The target is a stress-response A/B barrel domain-containing protein from Gammaproteobacteria.

Target sequence: MQKFLQILLLTGLFFTAFGAQAQTDQRVSHVVVVWLKEPGNVQMREKFIEASRALETVPGVISRHVSAVIPSERPKVDDTFDVAVTVTFKNVAALKKYMKSHKHKNMLKDKLKPLVNRVVVYNFGNQ

Starting minibinder: QPSFEDDEFEFMEESRRRNGGQLATAVVFDFTNDEEFEATFYSYYGPRRRRRRRYPLDDAYAWA

The two are predicted to dock like this:
Amino acid sequence: MQKFLQILLLTGLFFTAFGAQAQTDQRVSHVVVVWLKEPGNVQMREKFIEASRALETVPGVISRHVSAVIPSERPKVDDTFDVAVTVTFKNVAALKKYMKSHKHKNMLKDKLKPLVNRVVVYNFGNQ
Amino acid sequence: QPSFEDDEFEFMEESRRRNGGQLATAVVFDFTNDEEFEATFYSYYGPRRRRRRRYPLDDAYAWA
Repeated sequence: MQKFLQILLLTGLFFTAFGAQAQTDQRVSHVVVVWLKEPGNVQMREKFIEASRALETVPGVISRHVSAVIPSERPKVDDTFDVAVTVTFKNVAALKKYMKSHKHKNMLKDKLKPLVNRVVVYNFGNQ
Repeated sequence: QPSFEDDEFEFMEESRRRNGGQLATAVVFDFTNDEEFEATFYSYYGPRRRRRRRYPLDDAYAWA
């Protein structure tokens, strides 16, 4: 009886640990690369970066970073953009809620879109 | 005509469905036109998929 209970406890702990490992990270990355209307213009880059910081406080954002490009001497490294943003969300539902939020939509329309020529957005993650 | 937001969410969901629930998409936005923007959607599951559409400038709310 007691050895049977010990085996069940060990087996249960093993399955619980294995199950927790299998239910893994659902985080979603949202990466935005931006070409401004005046390529390389420092004041326009700063204007984008400053306006963009308001989106750090939108619900569901785990982390957000926005910065100017770092120039590269390596030919295969694309340094032709002006500004890039990295955003991490708990899951896809949080990303969708961020995109739909009034704060995000209003910031885009009023402050960010008027500065921009081209954008590339990458969304990726485990589900 | 569907909005950009509707098309983006539909494209993301289809891509996830085809990729076993994993998200792997990109969107390229071109805002150089004064009346419309162009968006090109990419999915990186299986055969690469690409869809390009134009939208009124007011629809561009889902990329920052």

All structures and effects described here come from computation, not from experiment.

What happens when the binder takes E13T and R16P in its first helix and V27Y in its strand?

Predicted binding is much weaker, so the starting design remains the reference, the best design so far. In it, E13 forms a salt bridge with target K96, R16 rests against target V92 and Q127, and V27 pairs its backbone with target V121. The variant cannot be placed reliably on the target. Proline may disrupt the helix, but this round cannot separate the three mutations.

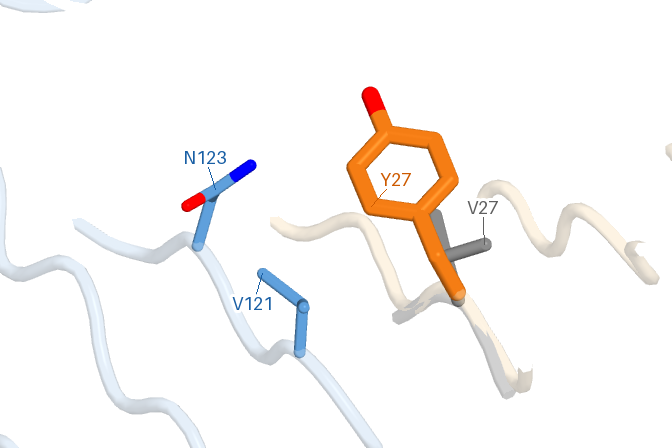
V27Y beside target V121 and N123, with the old side chain gray, the new one orange and target residues blue. Dashes in these pictures mark polar contacts in a single prediction; the text goes by what most predictions agree on, which may be fewer bonds.

How does F29I, in the binder's strand, fare?

The calculation strongly disfavors it, and it is dropped. F29 makes a backbone hydrogen bond to target V119 and lays its ring against target V119 and V121. With isoleucine, no dependable binding arrangement emerges. Both residues are hydrophobic, so the difficulty may be shape, since isoleucine branches right beside the backbone.

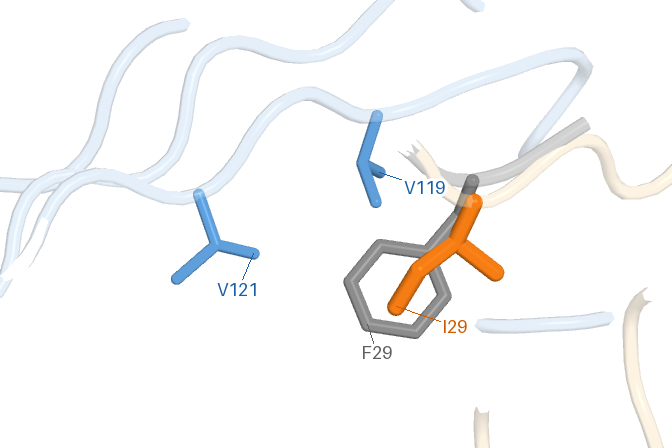
F29I with target V119 and V121.

What does Q22R do in the loop before the strand?

It is expected to enhance affinity and enters the reference. The glutamine only grazes target G125, N126 and Q127, and the arginine likewise just brushes G125 and N126. The mutation adds a positive charge near the end of the target chain, but these faint contacts do not explain the gain.

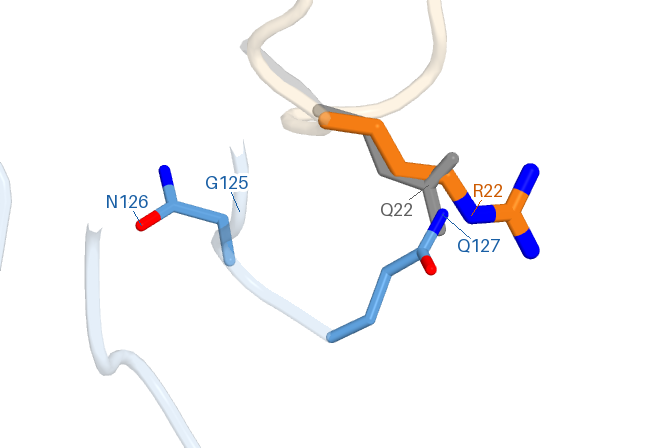
Q22R near target G125, N126 and Q127.

And V27I, in the middle of the strand?

The modelled interaction gets stronger, and I27 is carried forward. The backbone hydrogen bond to target V121 persists, while binder M12 gains contact with target M99. Isoleucine keeps the branched shape that suits a strand, and its extra carbon may adjust how the binder's helix sits against the target.

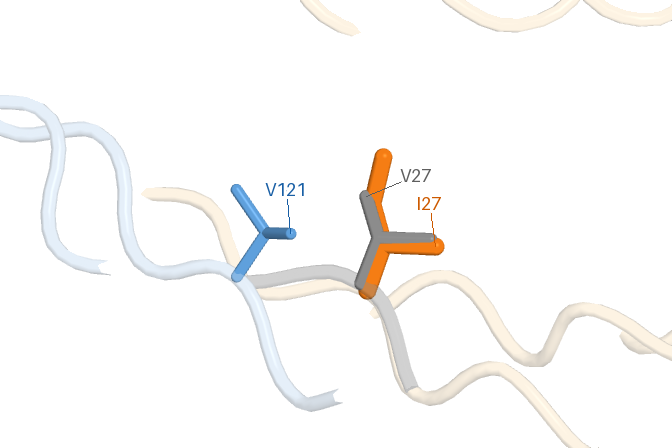
V27I opposite target V121.

What comes of pairing L57M with A62Q in the binder's closing loop?

Predicted binding is essentially unchanged, and neither is kept. Position 57 trades a backbone hydrogen bond to target K113 for packing against that lysine, while position 62 touches target M99 with either side chain. Binder W63 gains contacts with target H30 and V32, but binder M12 leaves target M99, so gains and losses may cancel.

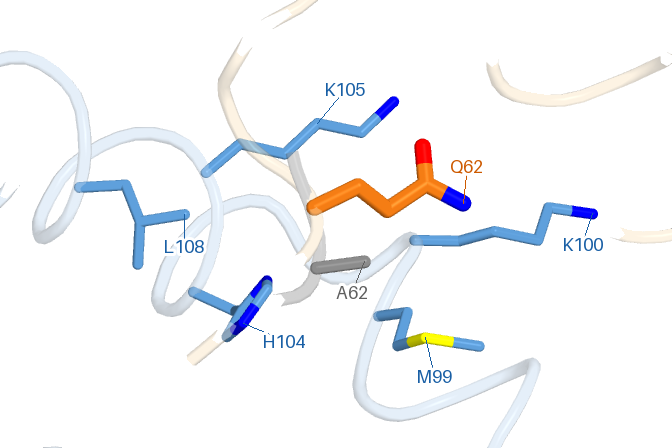
A62Q among target M99, K100, H104, K105 and L108.

How does the strand respond to F29L?

The modelled interaction gets much weaker, and the reference stands. Leucine keeps the backbone bond and packing with target V119 but does not reach target V121 as the ring does. Elsewhere, binder M12 loses target M99, binder L23 loses target F124, and binder A64 gives up its hydrogen bond to target H104. In this background, the smaller side chain seems to unsettle the wider interface.

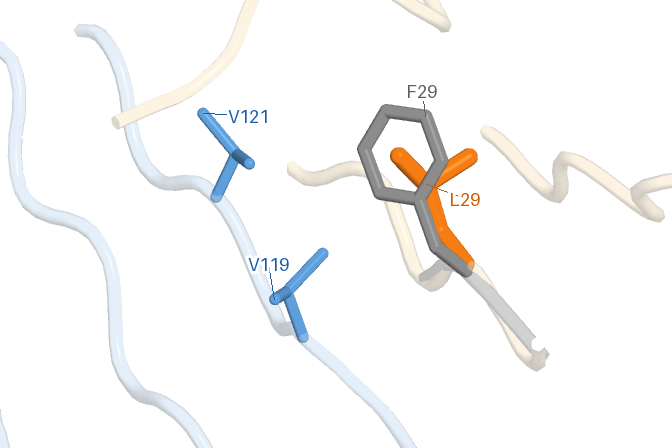
F29L with target V119 and V121.

What if the first helix receives three aromatic residues, E5Y, E8F and M12F?

The set is expected to reduce affinity and is not adopted. E5's salt bridge with target K105 gives way to a tyrosine that hydrogen-bonds to the backbone of target M99 and leans on target K100. Position 8 still touches M99, while position 12 shifts from target L95 and M99 to V92, L95 and N123. Binder L57 and A62 also lose contacts. The lost charge pair may outweigh the new packing, though no mutation is tested alone.

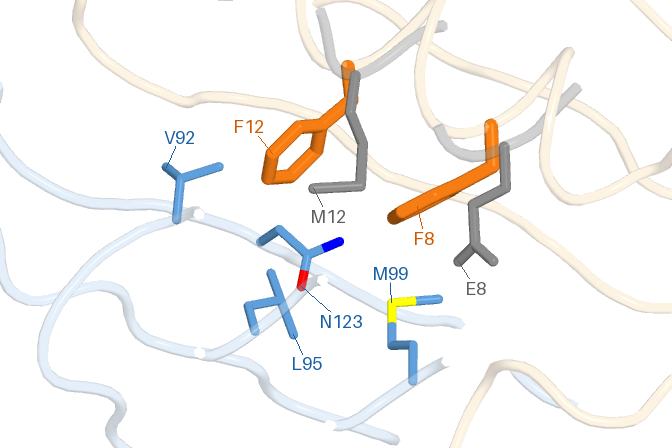
M12F and E8F facing target V92, L95, M99 and N123.

What happens when F29L comes together with the loop mutation G46T?

This pair is favored by the calculation, and both join the reference. L29 again holds target V119 without reaching V121, and position 46 has no lasting target contact before or after. Binder W63 gains a backbone hydrogen bond to target H30 and packing with target V32 while leaving target F48, and binder L57 and A62 lose contacts.

Since F29L alone is strongly disfavored against the same reference, G46T makes the difference when leucine is present. Threonine restricts a backbone more than glycine does and may act indirectly by shaping the loop.

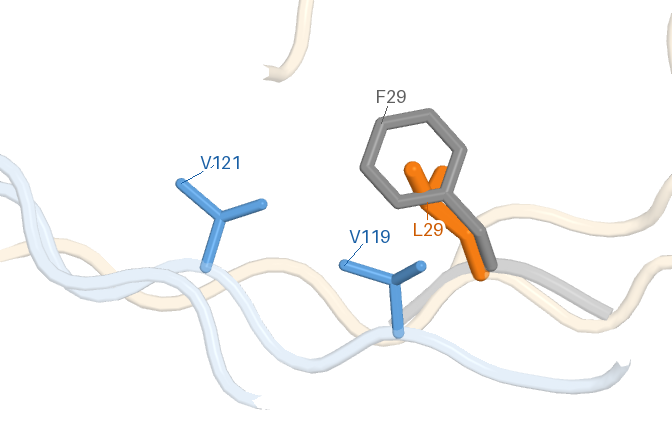
F29L in this round's variant, with target V119 and V121.

How does L57Y do in the closing loop?

It is expected to hurt, so L57 stays. The leucine now only skims target K113, whereas tyrosine packs against it and adds a backbone hydrogen bond. However, binder A60 loses K113, and binder Y61 loses target L108 and K109. The large ring may improve its own fit at its neighbors' expense.

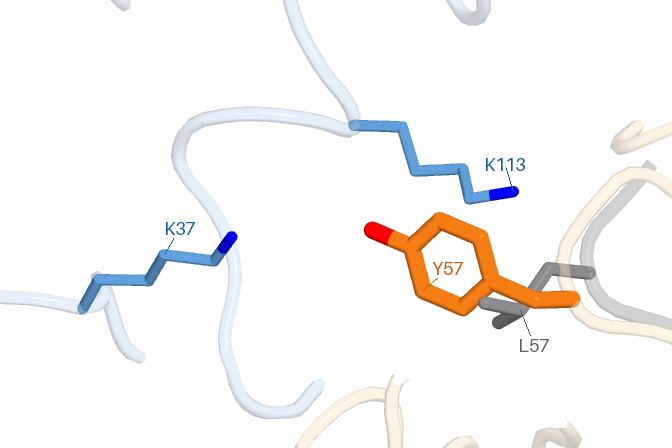
L57Y near target K37 and K113.

What is the result of E8Y and E13D in the helix, along with L57M in the loop?

Predicted binding is stronger, and all three pass into the reference. Y8 retains the contact with target M99 and adds a hydrogen bond to target N123, a natural use of a ring tipped with a hydroxyl. The shorter D13 stops packing against target K96 but preserves their salt bridge. M57 settles against target K113, which leucine hardly reaches, and binder R16 and R22 gain packing with target Q127 and N126, respectively. The tyrosine's new bond is a plausible contributor, but the credit belongs to the group.

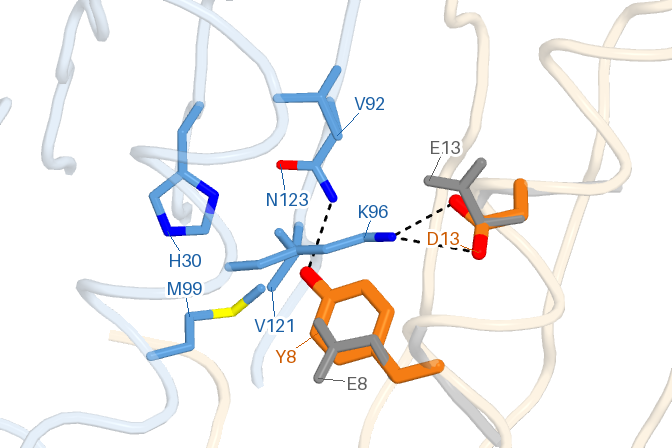
E8Y and E13D with target residues including K96, M99 and N123.

What about T25S in the strand with A64Y at the binder's C-terminus?

The calculation disfavors the pair, and the reference is unchanged. Serine maintains the backbone pairing with target N123. A64 hydrogen-bonds through its backbone to target Y98 and H104, whereas Y64 bonds to target H30 and packs against target L55 and L108. Binder W63 loses its own bond to H30. The bulky ring may push the terminus out of place, although T25S could also contribute.

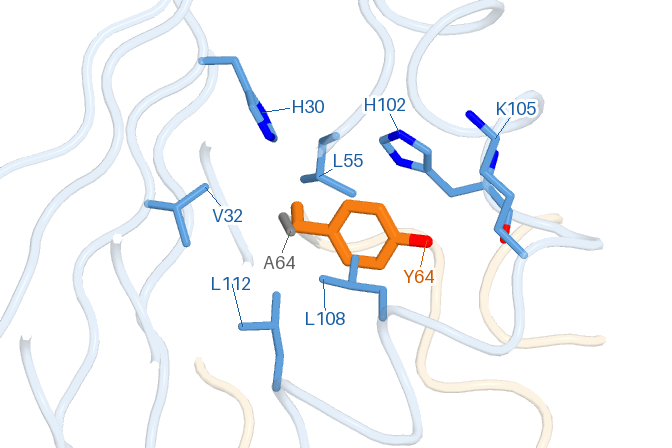
A64Y among target residues including H30, V32, L55 and L108.

What does T32S do just beyond the strand?

The modelled interaction stays about level, and T32 is retained. Threonine rests against target N117, while serine, lacking the methyl group, makes only glancing contact. That bit of packing appears to matter little.

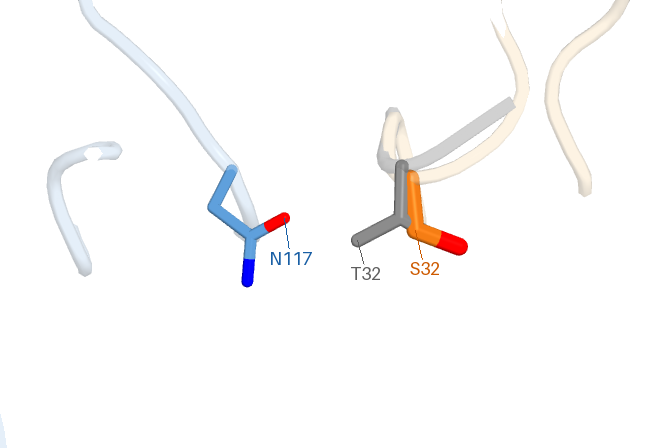
T32S beside target N117.

How do L23A and L29F, at opposite ends of the strand, fare together?

They are expected to reduce affinity sharply, and both are discarded. Alanine keeps the backbone bond to target G125 but loses leucine's packing against target N123 and F124. F29 regains target V121, while binder R16 comes close to the similarly charged target K96. Because phenylalanine serves in earlier references, the loss of L23 is the likelier cause, though this round does not isolate it.

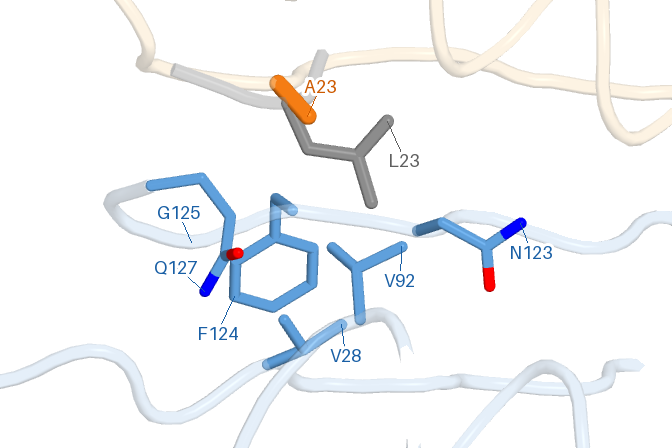
L23A with target residues including N123, F124 and G125.

What happens with T25Y in the strand?

Predicted binding is weaker, so the reference keeps T25. Tyrosine preserves the backbone pairing with target N123 and adds packing and another hydrogen bond to it. Binder M12 moves from N123 to target V92, binder L23 gains target V28 and V92, and binder R22 loses target N126. The ring may be competing for a residue that the binder already engages well.

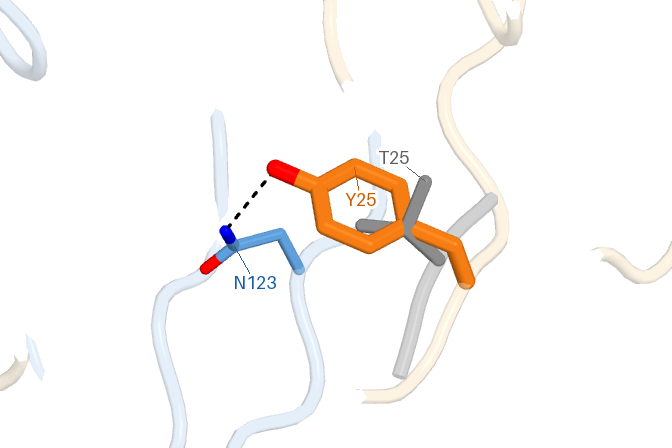
T25Y against target N123.

What follows from A24E in the strand and F31L in the loop after it?

The modelled interaction gets far weaker, and neither is carried forward. A24 scarcely meets target N123, whereas F31 nestles against target K113, V116 and N117 and pairs its backbone with N117. The variant has no trustworthy placement. Either losing the ring or putting a charge at position 24 could be responsible.

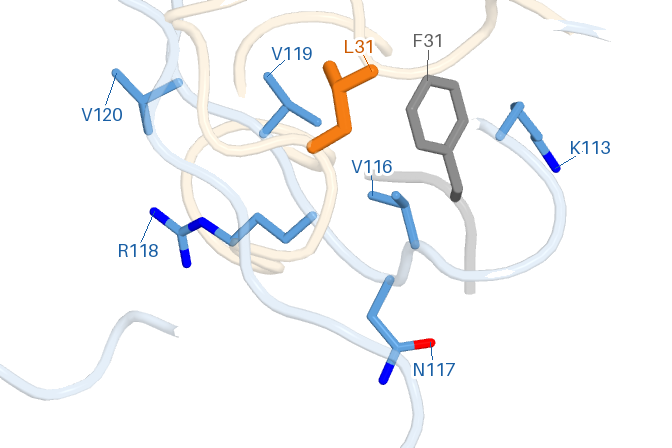
F31L laid onto the reference's pose, with target residues including K113, V116 and N117.

And the combination of F9Q in the helix with R22L and Y61S in the loops?

It is heavily disfavored by the calculation and set aside. In the reference, F9 lies across target K96, M99 and K100, R22 touches target N126, and Y61 covers target K105, L108, K109 and K113. The variant's position is too uncertain to assign contacts. Aromatic rings can pack along the carbon chains of lysines, so replacing two with smaller polar groups plausibly removes much of that support, but the individual effects are unknown.

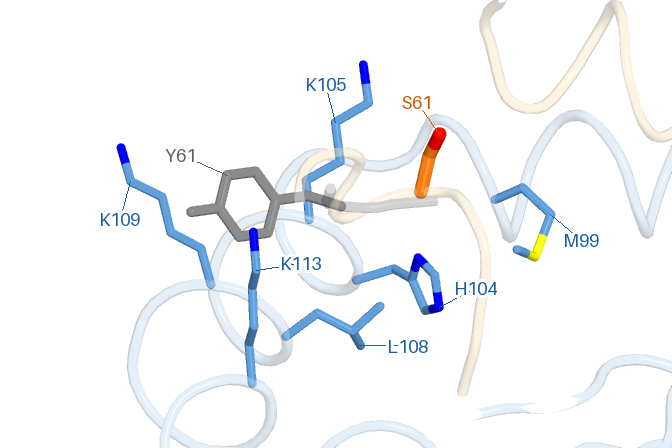
Y61S among target residues including K105, L108, K109 and K113.

How does the strand take V28W?

The mutation is expected to hurt considerably, and V28 remains. Both side chains contact target V120. Binder D30 gains a salt bridge with target R118, while binder F31 loses its packing against target N117. Tryptophan may be too bulky here, but these modest contact changes do not account for the size of the effect.

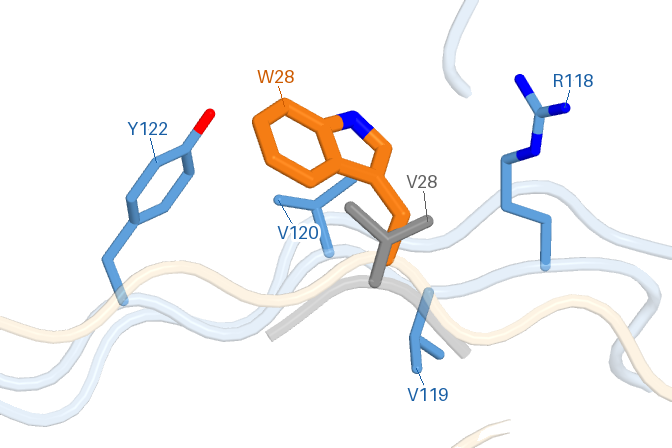
V28W with target R118, V119, V120 and Y122.

Taken together, what do the rounds say about this target?

The best design carries E8Y, E13D, Q22R, V27I, F29L, G46T and L57M. Its predicted binding is much stronger than that of the starting design, and its interface is modelled with confidence.

Final sequence: QPSFEDDYFEFMDESRRRNGGRLATAIVLDFTNDEEFEATFYSYYTPRRRRRRRYPMDDAYAWA

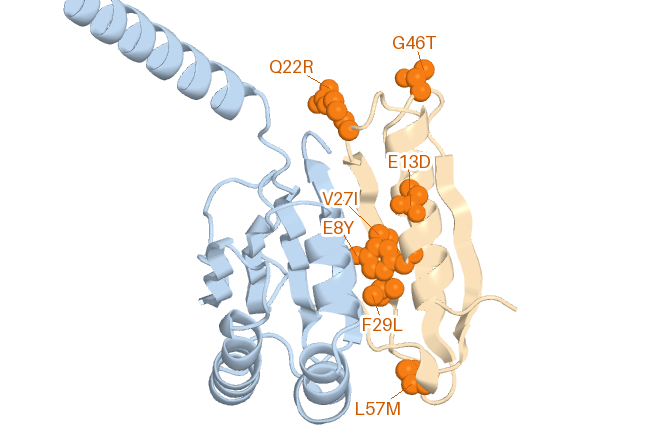
The whole final complex, with the target pale blue, the binder pale orange and side chains that differ from the start as orange spheres.

The predictions favor a binder strand whose backbone, at positions 23, 25, 27, 29 and the adjoining 31, pairs with target G125, N123, V121, V119 and N117. Its preferred side chains are moderate in size, namely L23, T25, I27 and V28, followed by aromatic F31. Position 29 calls for a hydrophobic residue chosen in context: phenylalanine is preferred alongside G46, and leucine is favored only in company with T46.

On the binder's helix, the favored design sets Y8, F9 and M12 against the target surface from L95 to K100, with Y8 also bonding to target N123 and acidic residues at 5 and 13 meeting target K105 and K96. In the closing loop, M57, Y61 and W63 supply hydrophobic packing around target L108 and K113, and the small A64 bonds through its backbone to target Y98 and H104.

The calculations disfavor isoleucine at binder position 29 and large rings at 25, 28 and 57, even where they add contacts. Less certainly, because the mutations come in groups, they also argue against proline in the helix, losing the acid at 5, enlarging 64, and trimming F9, L23, F31 or Y61.